# Mutating a minibinder against a putative Se/S carrier protein

The target was a putative Se/S carrier protein-like domain-containing protein from Campylobacterota, possibly just one domain of it: MRGYFLLFTTSSALYAHELLGEIEAYKVSLVPTPREFSSDCGMAVYIEGEEIETAMHCLDEHRIEYEFKSVS

The starting binder had 94 residues: SGFLEERYDLDDPAGVRRQLFREQERERRRFLRELARVARSPEERERYERQLYLVLDVMTENIPGIEDREDAIYAIRNQARFMDDLFRELDLLR

Modelled complex:
Amino acid sequence: MRGYFLLFTTSSALYAHELLGEIEAYKVSLVPTPREFSSDCGMAVYIEGEEIETAMHCLDEHRIEYEFKSVS
Amino acid sequence: SGFLEERYDLDDPAGVRRQLFREQERERRRFLRELARVARSPEERERYERQLYLVLDVMTENIPGIEDREDAIYAIRNQARFMDDLFRELDLLR
Repeated sequence: MRGYFLLFTTSSALYAHELLGEIEAYKVSLVPTPREFSSDCGMAVYIEGEEIETAMHCLDEHRIEYEFKSVS
Repeated sequence: SGFLEERYDLDDPAGVRRQLFREQERERRRFLRELARVARSPEERERYERQLYLVLDVMTENIPGIEDREDAIYAIRNQARFMDDLFRELDLLR
């Protein structure tokens, strides 16, 4: 599964990237939010891996606000 | 939006890409100088340096994809916002 966590501040994006990057099962990249997902400027965490719910749980536990967009 | 056309030729994507790379280098140097002035420990300095280079990598990876006016506008706004956010973090150290 592949997708983007859309983060709403640069600080939260950097923190999310740090947290998720420590989970060996995932490949993560920090990218500008793809234009098709937002008209506003922003930063996103691209993620590849299985069981993305584990990543969502991680961000929820750290109270990071996000929106997730899956890519087929 | 009108201010962007005063600073960039939005109908020249190659020019915008070159200008953004030059601005990145100037912003990098400016950020490192300020960080050296305000950082309170080597650990704090390393943390902010790491954040700077992550943000620069994001901006650098996406500049070659600027092919039209809307790509240019989005890239310019992202770069300005990301650097402003980093400088705001440094201001909190004062």

Let's begin with the site. Binder helix 3 lay across a hydrophobic patch formed by target L14, L30, V31, P32 and M43. Helix 4 ran past target loop residues R35, D40 and G42 and reached target T10 and S11. All the structures and binding changes here came from computational prediction, with nothing measured. Each mutant was compared with its parent, the best design up to that point.

## R to K at 47, Q to F at 51

Changing the binder from R to K at position 47 and Q to F at position 51 was predicted to be tolerated, with no clear gain. F51 kept glutamine's contact with target L14 and reached E18, while K47 lost a marginal contact with E18. Binder R50 also gained a salt bridge there, but the parent stayed in place.

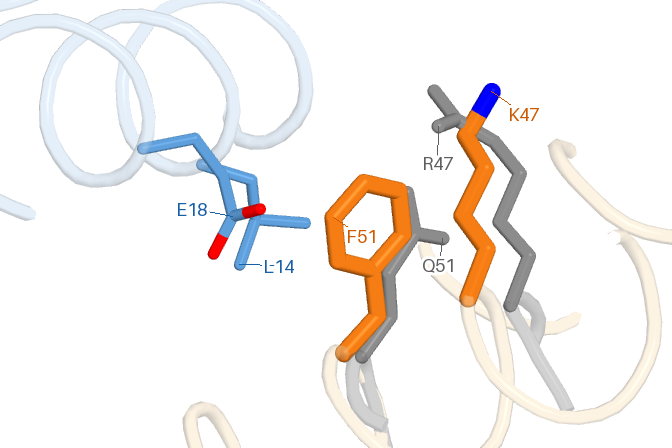
R to K at position 47 and Q to F at position 51 near target L14 and E18, with old side chains gray, new ones orange and target residues blue. In every panel, a dashed line is a polar contact in that particular model; the description keeps to bonds found in a majority of the models.

## Q to A at 51, R to K at 81

With Q to A at position 51 and R to K at position 81, the mutant scored about level with the parent and was not kept. Alanine still touched target L14. Lysine lost arginine's hydrogen bonds to the backbone of target F8 and C41, suggesting that these were dispensable.

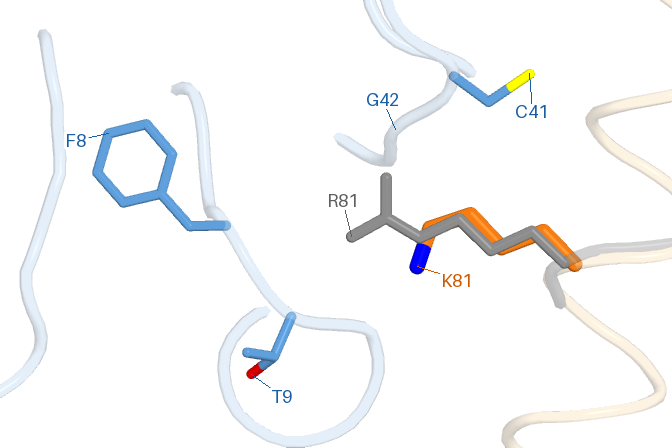
R to K at position 81, near target F8 and C41.

## D to Q at 71, N to Y at 78

Pairing D to Q at position 71 with N to Y at position 78 was predicted to be damaging. Neutral Q71 gave up the salt bridge to target R35, and Y78 traded a hydrogen bond to the backbone of target G42 for one to T33. The lost charge pair was a plausible cause, though neither mutation was tested alone.

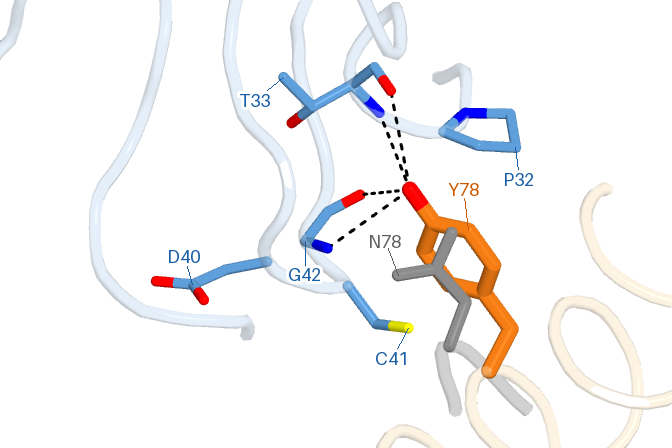
N to Y at position 78, near target P32, T33, C41 and G42.

## V to R at 55, Y to Q at 74

The mutant carrying V to R at position 55 and Y to Q at position 74 scored far below the parent. It could not be placed reliably on the target. In the parent, V55 touched target L14, while Y74 lay against target R35 and C41 and hydrogen-bonded to the backbone of T33 and D40. Either putting a charge on the hydrophobic patch or removing the ring could have hurt.

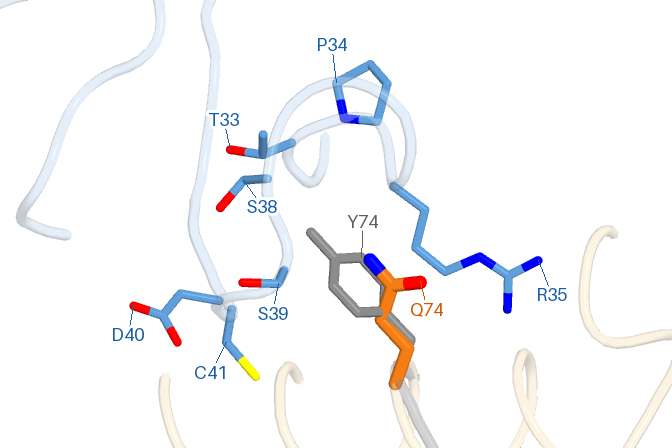
Y to Q at position 74, overlaid on the parent's pose near target T33, R35, D40 and C41.

## Y to R at 74, D to L at 85

Next, Y to R at position 74 with D to L at position 85 was predicted to be severely damaging. No dependable binding arrangement emerged. Leucine could not supply aspartate's hydrogen bond to target T10, and tyrosine's loop contacts were also at stake, so the cause remained open.

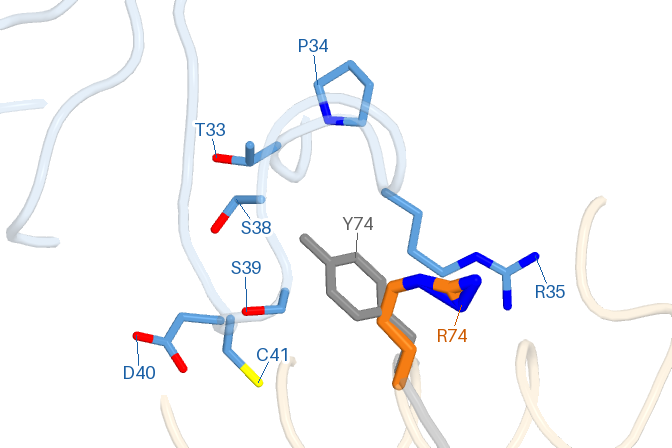
Y to R at position 74, overlaid on the parent's pose near target T33, R35, D40 and C41.

## Q to F at 51, N to D at 78

Combining Q to F at position 51 with N to D at position 78 was predicted to be advantageous, and this mutant became the parent. The broad ring of F51 covered target L14 and E18. D78 stayed against target C41 but lost the hydrogen bond to G42. Since F51 had brought no net gain alongside K47, either D78 or keeping R47 may have mattered.

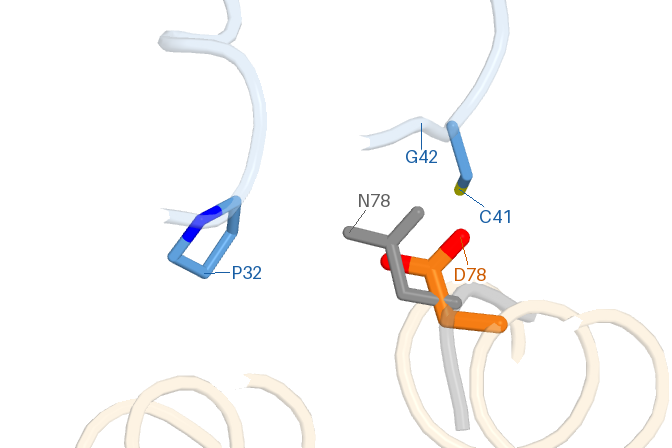
N to D at position 78, near target P32, C41 and G42.

## N to E at 62, F to N at 82

Mutating N to E at position 62 and F to N at position 82 left the design scoring far below its new parent. Its placement became uncertain. N62 had rested on target P32, and F82 on target G42 and M43, a largely nonpolar surface that probably suited a charge or a small amide poorly.

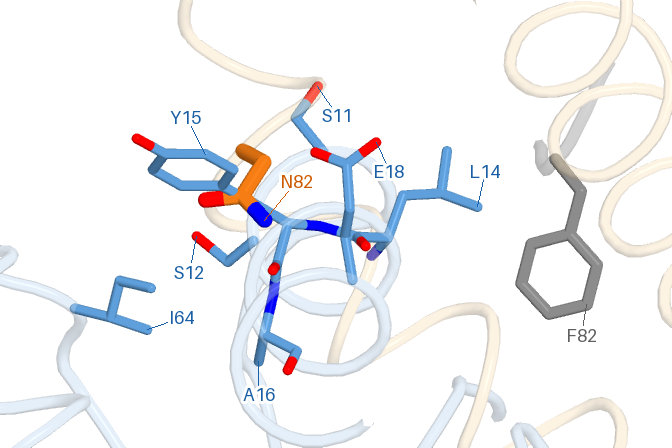
F to N at position 82, overlaid on the parent's pose, with target S11, L14, Y15 and E18.

## A to G at 36, E to Q at 89

Together, A to G at position 36 and E to Q at position 89 scored below the parent. Position 36 made no lasting target contact, but flexible glycine may have weakened binder helix 2. Q89 kept the hydrogen bond to target S11 while losing its packing there.

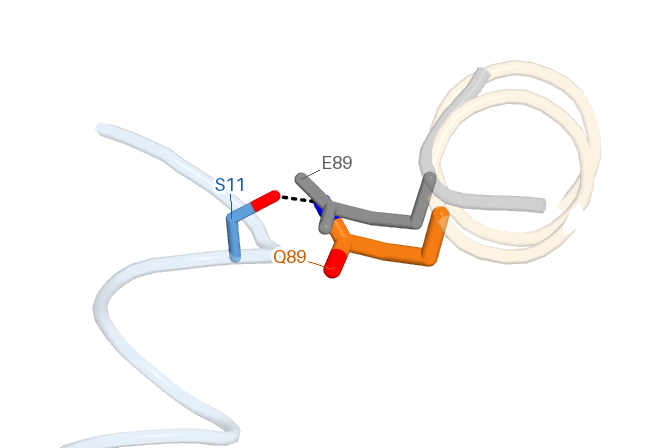
E to Q at position 89, beside target S11.

## V to L at 55, R to N at 81

The pair V to L at position 55 and R to N at position 81 was predicted to be damaging. Leucine reached beyond target L14 to T10 and M43, while the shorter N81 lost the hydrogen bond to target C41's backbone. Notice that extra packing did not guarantee a better design.

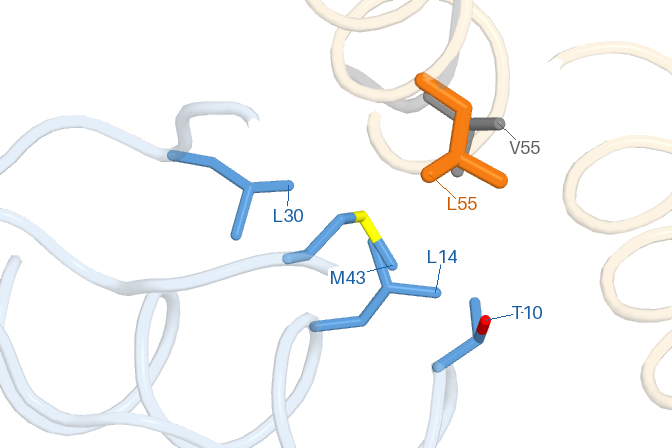
V to L at position 55, among target T10, L14, L30 and M43.

## E to A at 61, Y to R at 74

With E to A at position 61 and Y to R at position 74, the mutant scored far above the parent and replaced it. Alanine kept the contact with target P32, perhaps helping by removing a charge from a nonpolar surface, and binder L54 gained contact with target L30. R74, however, sat near target R35, positive beside positive, so its contacts did not explain the gain. The same arginine had fared very poorly alongside L85, a warning against judging a mutation from one pairing.

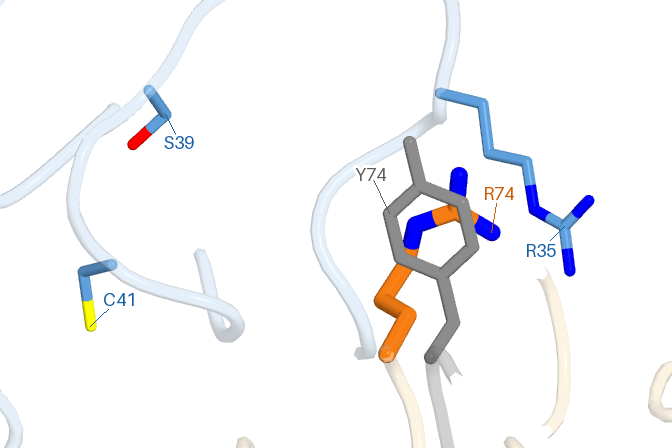
Y to R at position 74, near target R35, S39 and C41.

## F to V at 51, V to A at 58

Changing F to V at position 51 and V to A at position 58 was predicted to be highly damaging. The complex could no longer be modelled with confidence. F51 had spanned target L14, Y15 and E18, and V58 had nestled among target L30, V31, P32 and M43. Shrinking both probably left the hydrophobic interface underfilled.

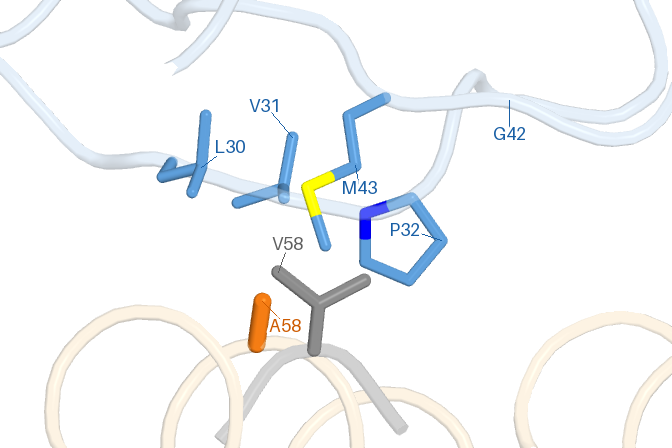
V to A at position 58, among target L30, V31, P32 and M43.

## F to L at 51, D to S at 85

This mutant, F to L at position 51 plus D to S at position 85, scored far below the parent. Leucine only grazed target L14, and serine lost the hydrogen bond to target T10. Binder E89 also lost its bond to target Y15, so both helices gave up contacts.

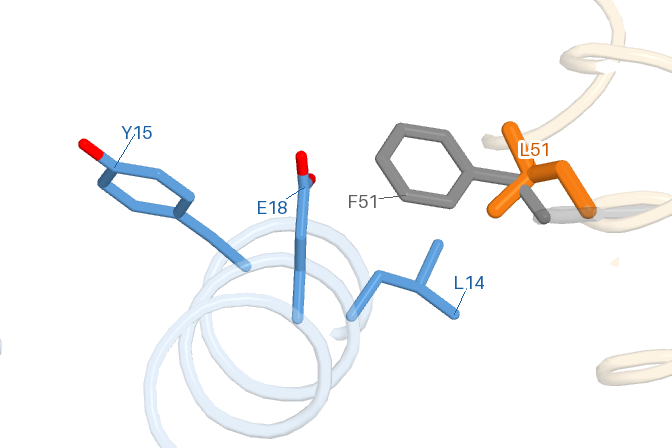
F to L at position 51, near target L14, Y15 and E18.

## A to G at 61, D to E at 85

The prediction for A to G at position 61 with D to E at position 85 was strongly damaging. Glycine lost touch with target P32, and binder L54 with target L30. E85 added a hydrogen bond to target T10's backbone, but lost packing, a looser helix or the longer acid's fit may have outweighed it.

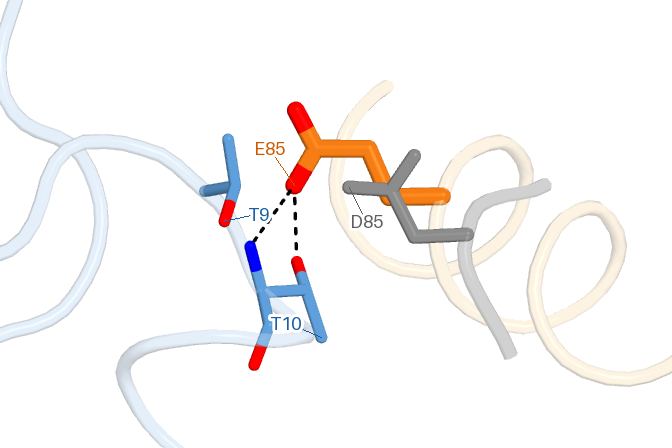
D to E at position 85, beside target T9 and T10.

## F to L at 51, F to M at 82

Introducing F to L at position 51 and F to M at position 82 put the score far below the parent's. Methionine preserved the contacts with target G42 and M43, whereas leucine held target L14 but lost Y15 and E18. That pointed toward position 51 without clearing M82.

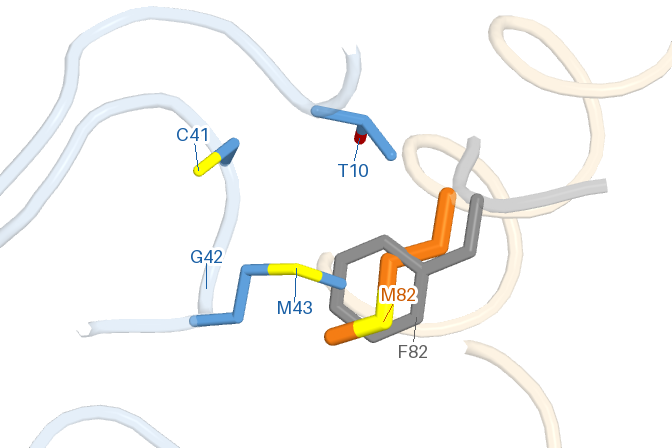
F to M at position 82, near target G42 and M43.

## L to A at 54, R to M at 74

Taken together, L to A at position 54 and R to M at position 74 were predicted to be very damaging. Leucine had lain against target L14, H17 and L30; alanine merely brushed the last two. M74 removed the like-charge pairing and packed against target R35 and C41, yet binder D71 lost its salt bridge to R35. Either loss could have contributed.

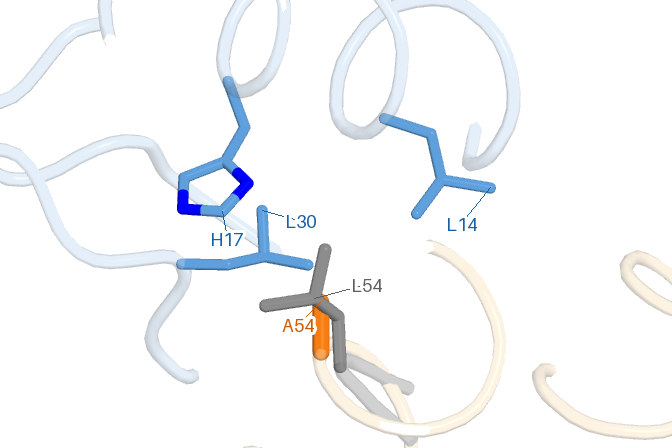
L to A at position 54, near target L14, H17 and L30.

## N to M at 62, L to S at 86

The mutant with N to M at position 62 and L to S at position 86 scored far below the parent. M62 still touched target P32, and L86 had only skimmed target L14, so direct contacts explained little. Binder F51 and E89 both lost target Y15, hinting that L86 may have supported the surrounding interface.

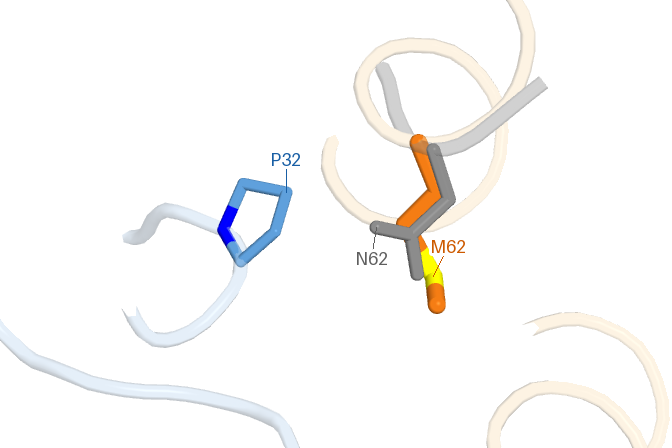
N to M at position 62, beside target P32.

## The resulting design and what this target wants

The best design carried Q to F at position 51, E to A at position 61, Y to R at position 74 and N to D at position 78. It scored far above the start, with a confidently predicted interface.

Its sequence was: SGFLEERYDLDDPAGVRRQLFREQERERRRFLRELARVARSPEERERYERFLYLVLDVMTANIPGIEDREDAIRAIRDQARFMDDLFRELDLLR

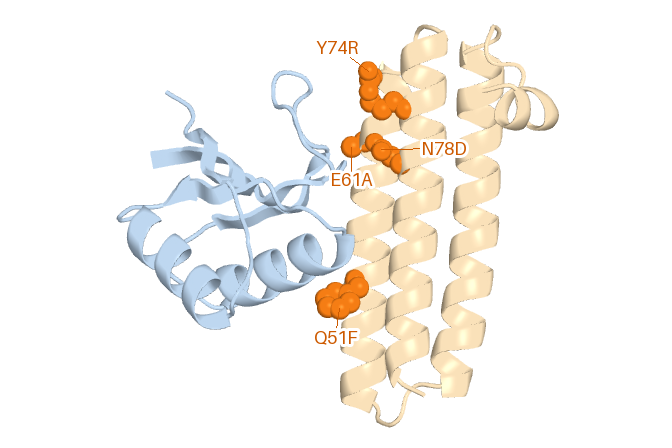
The whole final complex, with the target pale blue, the binder pale orange and mutated side chains as orange spheres.

Because mutations came in pairs, preferences at single positions remained inferences. On binder helix 3, the predictions favored a well-filled hydrophobic face: an aromatic ring at 51 over target L14, Y15 and E18, aliphatic L54, V55 and V58 across the patch, and a small alanine at 61 beside N62 on target P32. On helix 4, they favored F82 against target G42 and M43.

Around that core, they favored polar partners: binder D71 for target R35, D85 for target T10, and E89 for target S11 and Y15, with binder R47 and R50 bridging to target E18. Binder R74 and D78 came with improvements, but their own roles stayed unclear.

The predictions argued against shrinking the core side chains or making them polar, putting glycine into helices, neutralizing the acids at 71, 85 and 89, and assuming that a peripheral residue such as binder L86 was free to change.